The target was a bacterial anti-sigma factor antagonist, or possibly one domain of it, with this sequence: MDFKIEKSDGTARVVILESRIDVGNAERFKKILADCTKKGHYDVVVDLRNVEFMDSSGLGALVFGLREIKHRHGELKVSGLSKHVSSMFKVTRLDRIFKIV

The starting binder was a nanobody (VHH), numbered here sequentially along its chain: QVQLVESGGGLVQAGGSLRLSCAASGRSIEFYNMGWFRQAPGKEREFVAAIGFVGGSTYYADSVKGRFTISRDNAKNTVYLQMNSLKPEDTAVYYCAASDEFSSSPLPPSGYNYWGQGTQVTVSS

This is the structural model for those sequences.
Amino acid sequence: MDFKIEKSDGTARVVILESRIDVGNAERFKKILADCTKKGHYDVVVDLRNVEFMDSSGLGALVFGLREIKHRHGELKVSGLSKHVSSMFKVTRLDRIFKIV
Amino acid sequence: QVQLVESGGGLVQAGGSLRLSCAASGRSIEFYNMGWFRQAPGKEREFVAAIGFVGGSTYYADSVKGRFTISRDNAKNTVYLQMNSLKPEDTAVYYCAASDEFSSSPLPPSGYNYWGQGTQVTVSS
């Protein structure tokens, strides 16, 4: 899974460079998010600006990342939601769980 | 690693009430779907009740609807099962379970990753 990390003022922005997050790459996505706290990143923004599609596996990976970061007393936010991905958040009610910036 | 410990089981007469507690440790249950299952001797483990973390939706097996209530207290890291109007057929070992799945729909036992050791409920006539 292609991604980059942009750091600013104690915030790590994880920019996903894939157009899709699905069953084919969701496990790699989980690892990226879990590794954030191991690398000392506790204020994390997952930037989905390039992501045009996300299924239940992708959404499940985000919830996993939220659990891991919160367990370490961090914060996980999301940004750059496409219309389709935003609809998936609303249908699953994950827009009530995640802070969208 | 979510660790679950049930309590509150015991012997009760038919028509009576019990409240089961499931104390969780290791992780906060805030973002976990929680459930209660039961197993009588020689029978398969069966679904009793579930409560989701998104919106707090609740689900019940038909056999317990109107009599049992599942609830959660995230501040105490605890899930409850209030059991009213108990019947002899409610006699079983009751298990608390937690799921990594984010879906709030009821899951079969295979959809749950973490299980308690169970608490015995015996309903006499």

The site was mostly helical. On the target, Leu59, Val63, Leu66, Leu94 and Ile97 made a hydrophobic surface together with Ser56, Gly60 and Thr92. Arg67, Glu68, Lys70 and His71 formed a polar, highly charged stretch, and Arg93 sat in a loop. Nothing was tested at the bench, so all the structures and effects on binding described here are computed predictions.

In the starting complex, the binder's CDR3 laid Phe102 across the target's Ser56, Leu59, Gly60, Val63, Thr92 and Leu94. From CDR2, Phe53 met target Ile97, and Val54 met both Ile97 and Arg93. In CDR1, Arg27 formed a salt bridge with target Glu68 and leaned on His71, while Phe31 and Tyr32 lay against target Arg67, which was also hydrogen-bonded to the binder's backbone at positions 31 and 100. Each design was made from, and compared with, the best one so far, which I call the template.

Design 1, Y32E + G55Q, ranked far worse than the starting template. The binder's Tyr32 had rested against target Arg67, and Gly55 in CDR2 had just grazed Arg93; after the changes, the nanobody could not be placed reliably. A glutamate beside an arginine looks attractive, but it gives up the flat ring against which a guanidinium group can lie. Glycine, for its part, allows backbone angles that glutamine adopts less easily. Either loss could have been responsible.

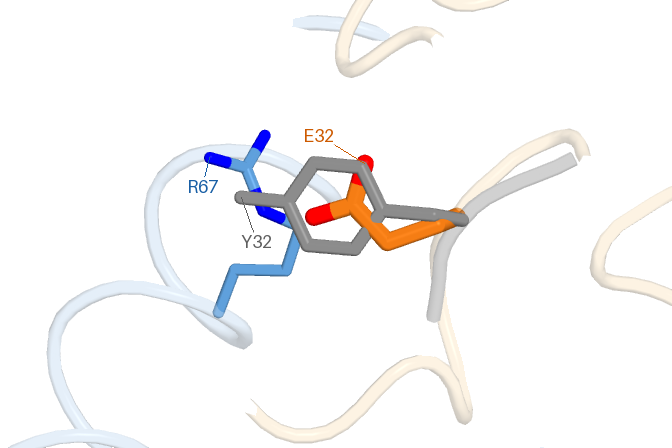
The binder's Y32E change beside target Arg67, with the old side chain in gray, the new one in orange and the target in blue. Each close-up shows one of several predicted models, with close polar atoms joined by dashes; only those that persist from model to model count as bonds in the text.

Design 2 combined Y32D + F53Y, and predicted binding was greatly reduced. Again there was no trustworthy complex to inspect. Aspartate removed the ring that had met target Arg67, while tyrosine added a hydroxyl to the CDR2 ring that had met Ile97. A hydroxyl is costly to bury without a hydrogen-bonding partner, but the two changes could not be judged separately.

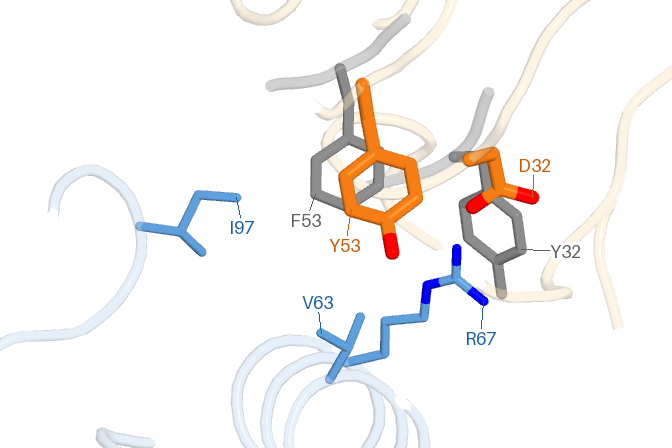
F53Y and Y32D in the binder, shown with target Val63, Arg67 and Ile97.

With F53W + D100N, design 3 ranked much worse. The first change enlarged the ring next to target Ile97, and the second neutralized a CDR3 residue whose backbone had bonded to Arg67. The binding mode became too uncertain to yield new contacts. Crowding by the indole was one possible cause, though the asparagine could not be ruled out.

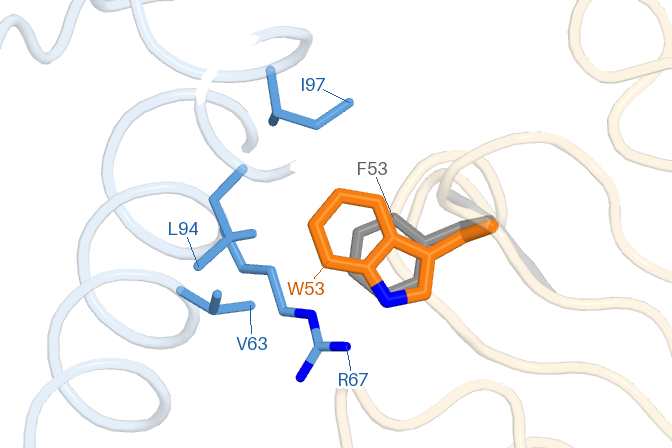
F53W amid target Val63, Arg67, Leu94 and Ile97.

Design 4 carried F31L + L107Y and improved predicted binding. The binder's Phe31 had spread over target Leu66, Arg67, Lys70 and Ile97. Leucine kept the contacts with Leu66 and Arg67, as well as the backbone hydrogen bond, but withdrew from the other two. Next door, the binder's Glu30 gained a salt bridge with target Lys70, while Val54 lost touch with Ile97. The smaller side chain may have left the lysine free to pair with the glutamate. Position 107 in CDR3 had no persistent contact with the target before or after, but it could have acted through the loop, so the gain belonged to the pair. Both changes entered the template.

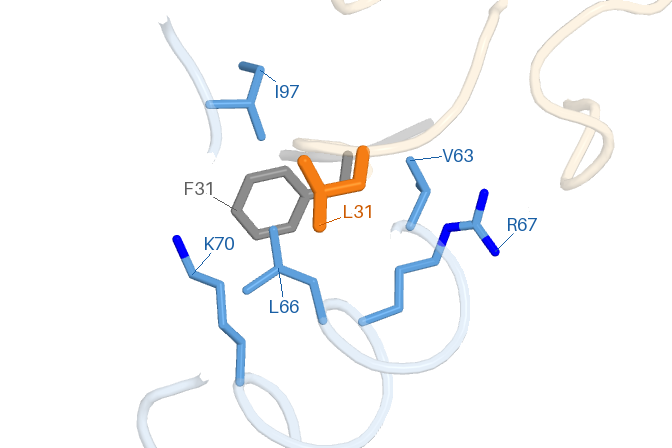
F31L with target Val63, Leu66, Arg67, Lys70 and Ile97 around it.

G26N, in design 5, left predicted binding essentially unchanged. Glycine and asparagine alike only brushed target His71 from the edge of CDR1. The added amide apparently found nothing to bond with and nothing to disturb, and the template kept its glycine.

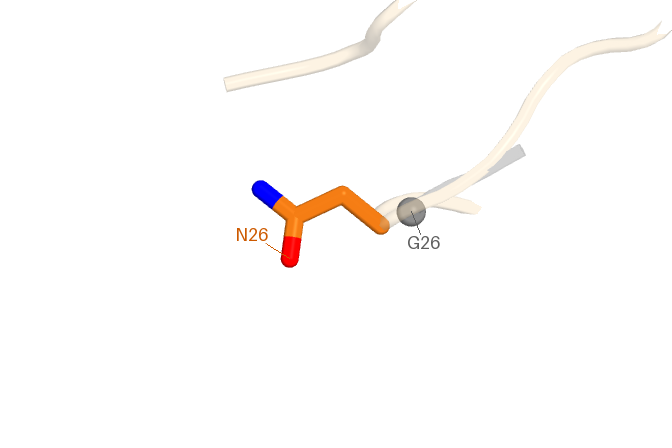
G26N in the binder, with no target residue near enough to be drawn.

Design 6, L31V + G55L, fell far below the template in rank. Leu31 had been in contact with target Leu66 and Arg67, and Gly55 had been at the fringe of Arg93, but the variant had no dependable position on the target. Valine is shorter than leucine and branches closer to the backbone, so it may have fitted that surface poorly. It was equally possible that CDR2 needed its glycine.

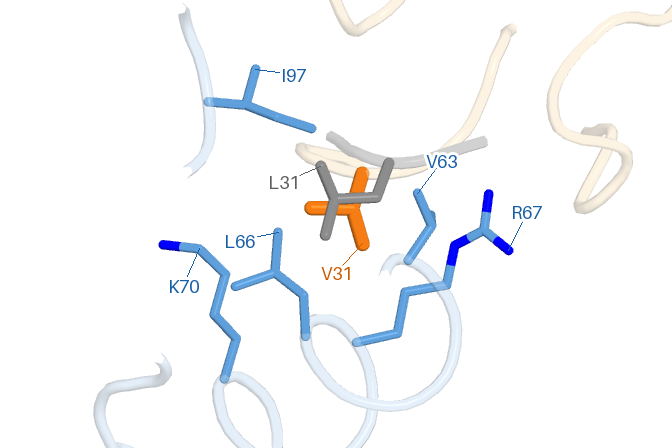
L31V near target Val63, Leu66, Arg67, Lys70 and Ile97.

Predicted binding was reduced by F53L, the sole change in design 7. In this template the binder's Phe53 sat against target Val63, whereas leucine made only glancing contact with Val63 and Ile97. Since both residues are nonpolar, the loss probably came from size and shape, with leucine failing to fill the space that the ring had occupied.

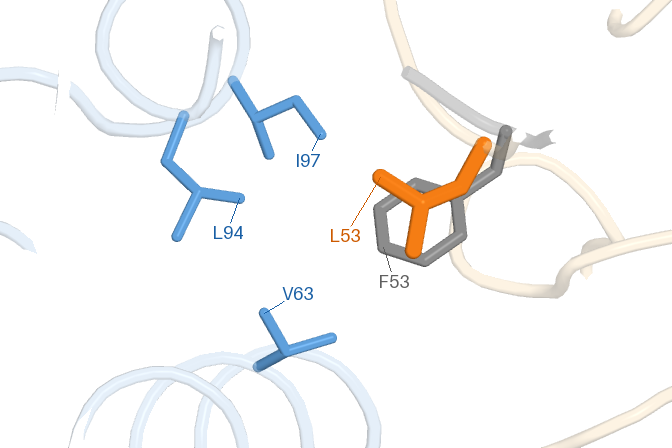
F53L facing target Val63, Leu94 and Ile97.

Design 8 introduced S57T + S104A and ranked better. Ser57 in CDR2 had made no lasting contact, but threonine formed a hydrogen bond to target Arg93, and the binder's Val54 regained its contact with Ile97. Threonine keeps the hydroxyl of serine and adds a methyl group, which may have helped to orient it. Position 104 in CDR3 did not engage the target as either serine or alanine, yet an indirect contribution remained possible. The two changes were carried forward together.

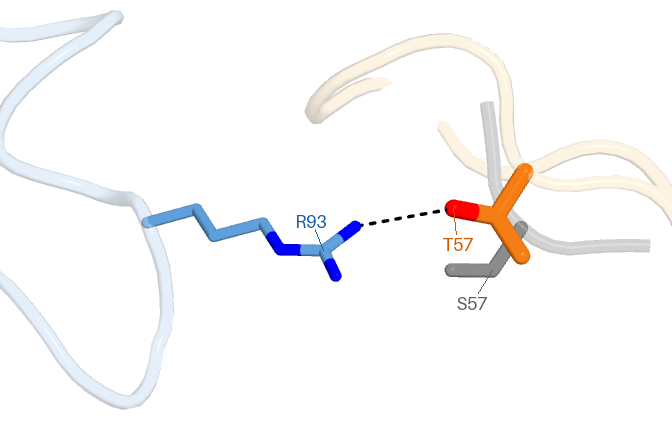
S57T alongside target Arg93.

In design 9, D100L reduced predicted binding. The hydrogen bond from the binder's backbone to target Arg67 survived, so the contacts did not explain the drop. A bulky nonpolar side chain may simply have been ill suited to a spot beside a charged guanidinium group. Asp100 stayed.

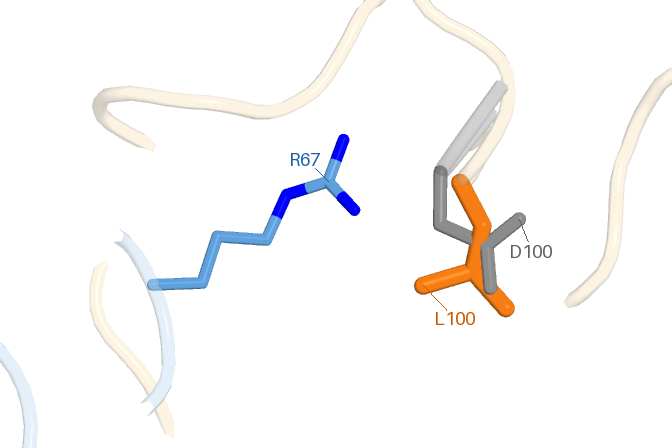
D100L next to target Arg67.

Design 10, with G52L alone, ranked better. Neither glycine nor leucine at this CDR2 position made a consistent contact with the target, and the one difference noted nearby was that the binder's Val54 lost its contact with target Ile97. The contacts therefore offered no explanation. Leucine might have stiffened the loop or supported the neighboring Phe53, but that was conjecture. This design became the template.

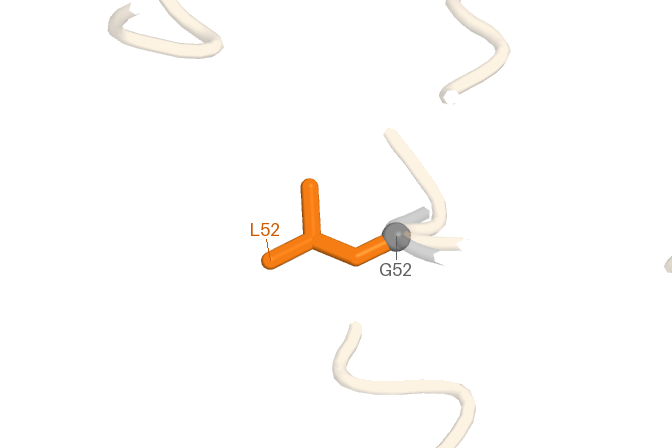
G52L in the binder, where no target residue lies close enough to appear.

F53Y + D100E made up design 11, whose predicted binding was sharply reduced. Phe53 now bridged target Val63 and Ile97, and tyrosine held on to Ile97 only. The binder's Val54 returned to Ile97, and Glu100 preserved the backbone bond to Arg67, but the design still lost ground. As with leucine at position 53, a weakened contact with Val63 accompanied the decline, suggesting that this hydrophobic spot suited an unsubstituted phenyl ring. The longer acid at position 100 may have shared the blame.

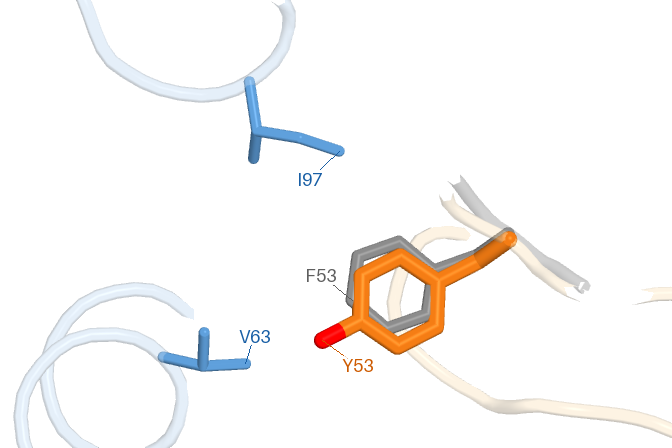
F53Y shown against target Val63 and Ile97.

Design 12 paired E30K + F102W and ranked far worse. Reversing the charge at binder position 30 abolished the salt bridge with target Lys70, and the new lysine found no stable partner. Trp102 kept the contacts of phenylalanine with target Leu59, Gly60, Val63, Thr92 and Leu94, and it also reached Ser56 and hydrogen-bonded to its backbone. A richer set of contacts there did not rescue the design. The lost ion pair was the more obvious suspect, although the larger ring might also have been strained.

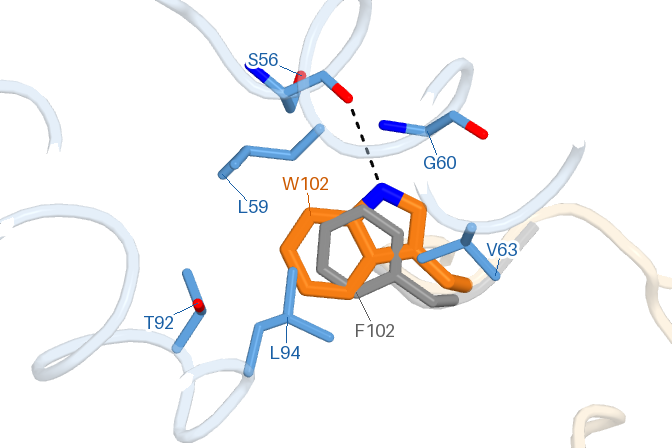
F102W over target Ser56, Leu59, Gly60, Val63, Thr92 and Leu94.

L31Y put an aromatic ring back into CDR1 in design 13, which ranked worse. Tyrosine kept the contacts that leucine had made and extended to target Lys70 and Ile97, just as the original phenylalanine had. At the same time, the salt bridge between binder Glu30 and Lys70 disappeared. This mirrored design 4 and supported the inference that a ring at position 31 competed with Glu30 for the lysine, trading a useful ion pair for less valuable contact area.

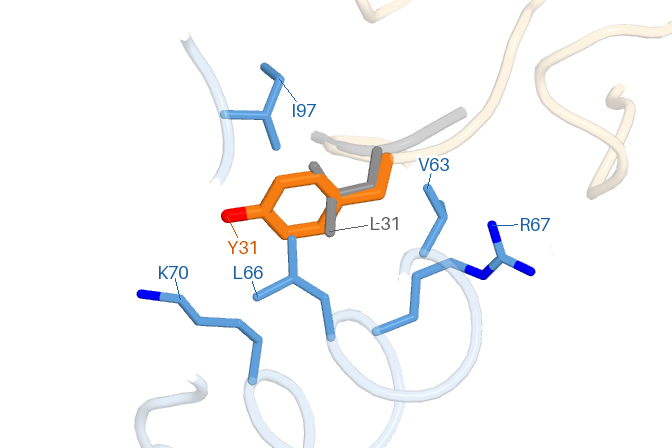
L31Y among target Val63, Leu66, Arg67, Lys70 and Ile97.

For design 14, G26N + D100A, the rank stayed about level. Asn26 again skimmed target His71, and Ala100 made the same backbone hydrogen bond to Arg67 as aspartate had. Given that G26N had been neutral by itself in an earlier template, the negative charge at position 100 appeared dispensable. This pointed to bulk or shape, more than lost charge, as the trouble with leucine there. Neither change was kept.

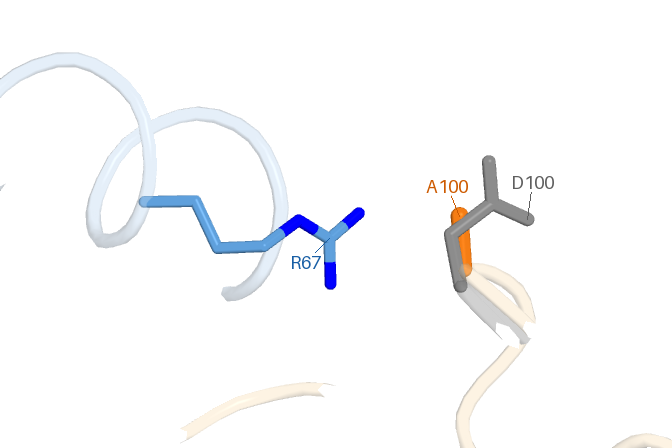
D100A beside target Arg67.

Design 15, G26P + Y32S, showed a large reduction in predicted binding. Pro26 no longer reached target His71, and Ser32 retained only a trace of the tyrosine's contact with Arg67. The neighborhood also rearranged. The binder's Asp100 moved against Arg67, while Arg27 abandoned its salt bridge with target Glu68 and settled on Arg67 too, bringing like charges together. Removing the ring may have opened that space, or proline may have bent CDR1 and redirected Arg27.

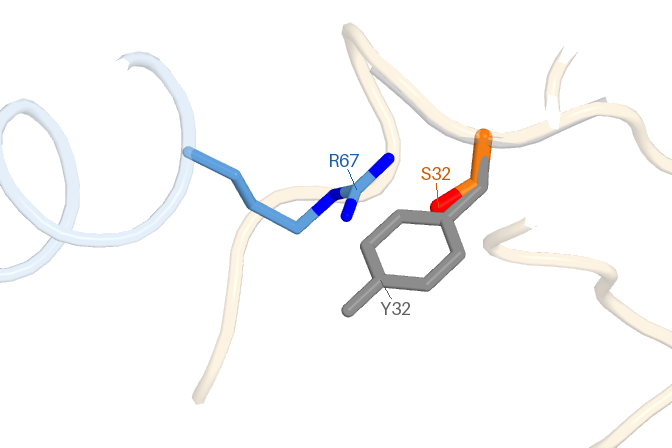
Y32S and the nearby target Arg67.

The single change L31D left design 16 ranked far worse, with no credible placement on the target. Leu31 had covered target Leu66 and lain along Arg67. Although Arg67 and Lys70 were close by, a carboxylate here would probably have had to shed its water against a nonpolar surface. Evidently the nearby positive charges were not enough to make this a good place for an acid.

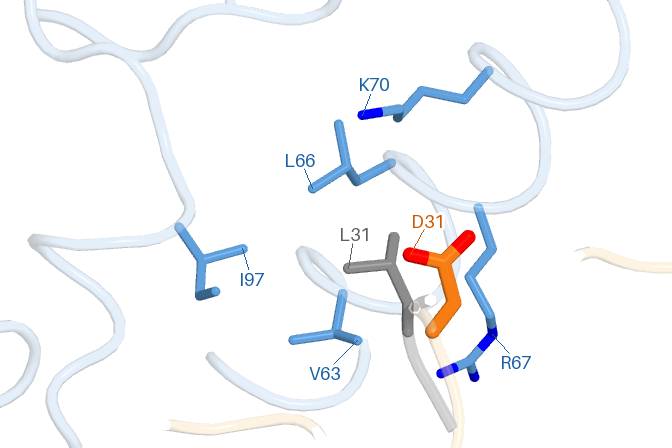
L31D, with the variant laid onto the earlier design's pose, near target Val63, Leu66, Arg67, Lys70 and Ile97.

Design 17 had Y32S + V54L, and its predicted binding was much reduced. In the template, Tyr32 had met target Arg67 and Val54 had met Arg93; the variant's pose was too doubtful to show what replaced those contacts. Serine again removed the ring, this time without a proline in the loop, but the longer leucine could also have crowded Arg93.

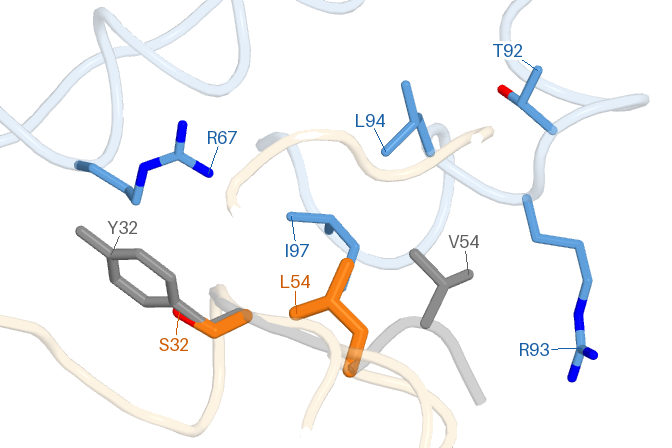
V54L and Y32S, with the variant laid onto the earlier design's pose, shown with target Arg67, Thr92, Arg93, Leu94 and Ile97.

The best design overall was design 10, which carried F31L + G52L + S57T + S104A + L107Y. It ranked far better than the start, and its interface was predicted with confidence. Its sequence was: QVQLVESGGGLVQAGGSLRLSCAASGRSIELYNMGWFRQAPGKEREFVAAILFVGGTTYYADSVKGRFTISRDNAKNTVYLQMNSLKPEDTAVYYCAASDEFSASPYPPSGYNYWGQGTQVTVSS

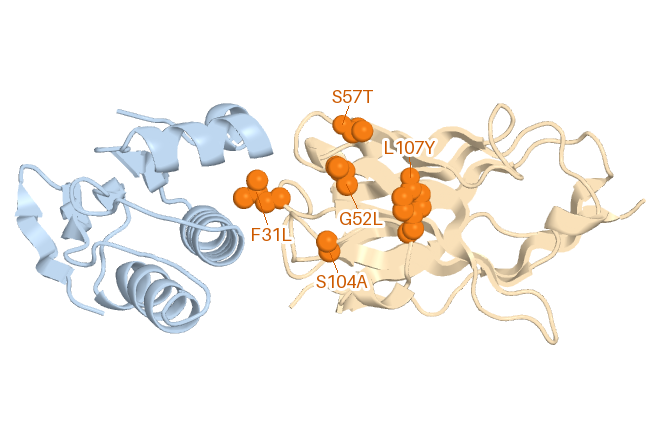
The whole final complex, with the target in pale blue, the binder in pale orange and the side chains that differ from the start as orange spheres.

The predictions favored a binder that covered the target's hydrophobic surface with well-fitted nonpolar side chains. Phe102 spanned target Leu59, Gly60, Val63, Thr92 and Leu94, Phe53 met Val63 and Ile97, and Val54 lay against Arg93. On the charged stretch, they favored complementary pairs, with binder Arg27 on target Glu68 and binder Glu30 on target Lys70. Target Arg67 was held by Tyr32, Leu31 and the backbone at positions 31 and 100. Position 31 did best with a medium-sized aliphatic residue, and position 100 with aspartate or, apparently, alanine. Leu52, Thr57, Ala104 and Tyr107 came with better ranks but made no steady contact in the final complex, where even the Thr57 bond to Arg93 was not evident.

The clearest things to avoid, by these predictions, were tyrosine or aspartate at position 31 and leucine at positions 53 or 100. Every design that replaced Tyr32 or Gly55, enlarged Phe53 or Phe102, or reversed the charge of Glu30 also ranked far worse, though always with a second change present. Extra contacts were no guarantee of better predicted binding, particularly when they came with the loss of a salt bridge.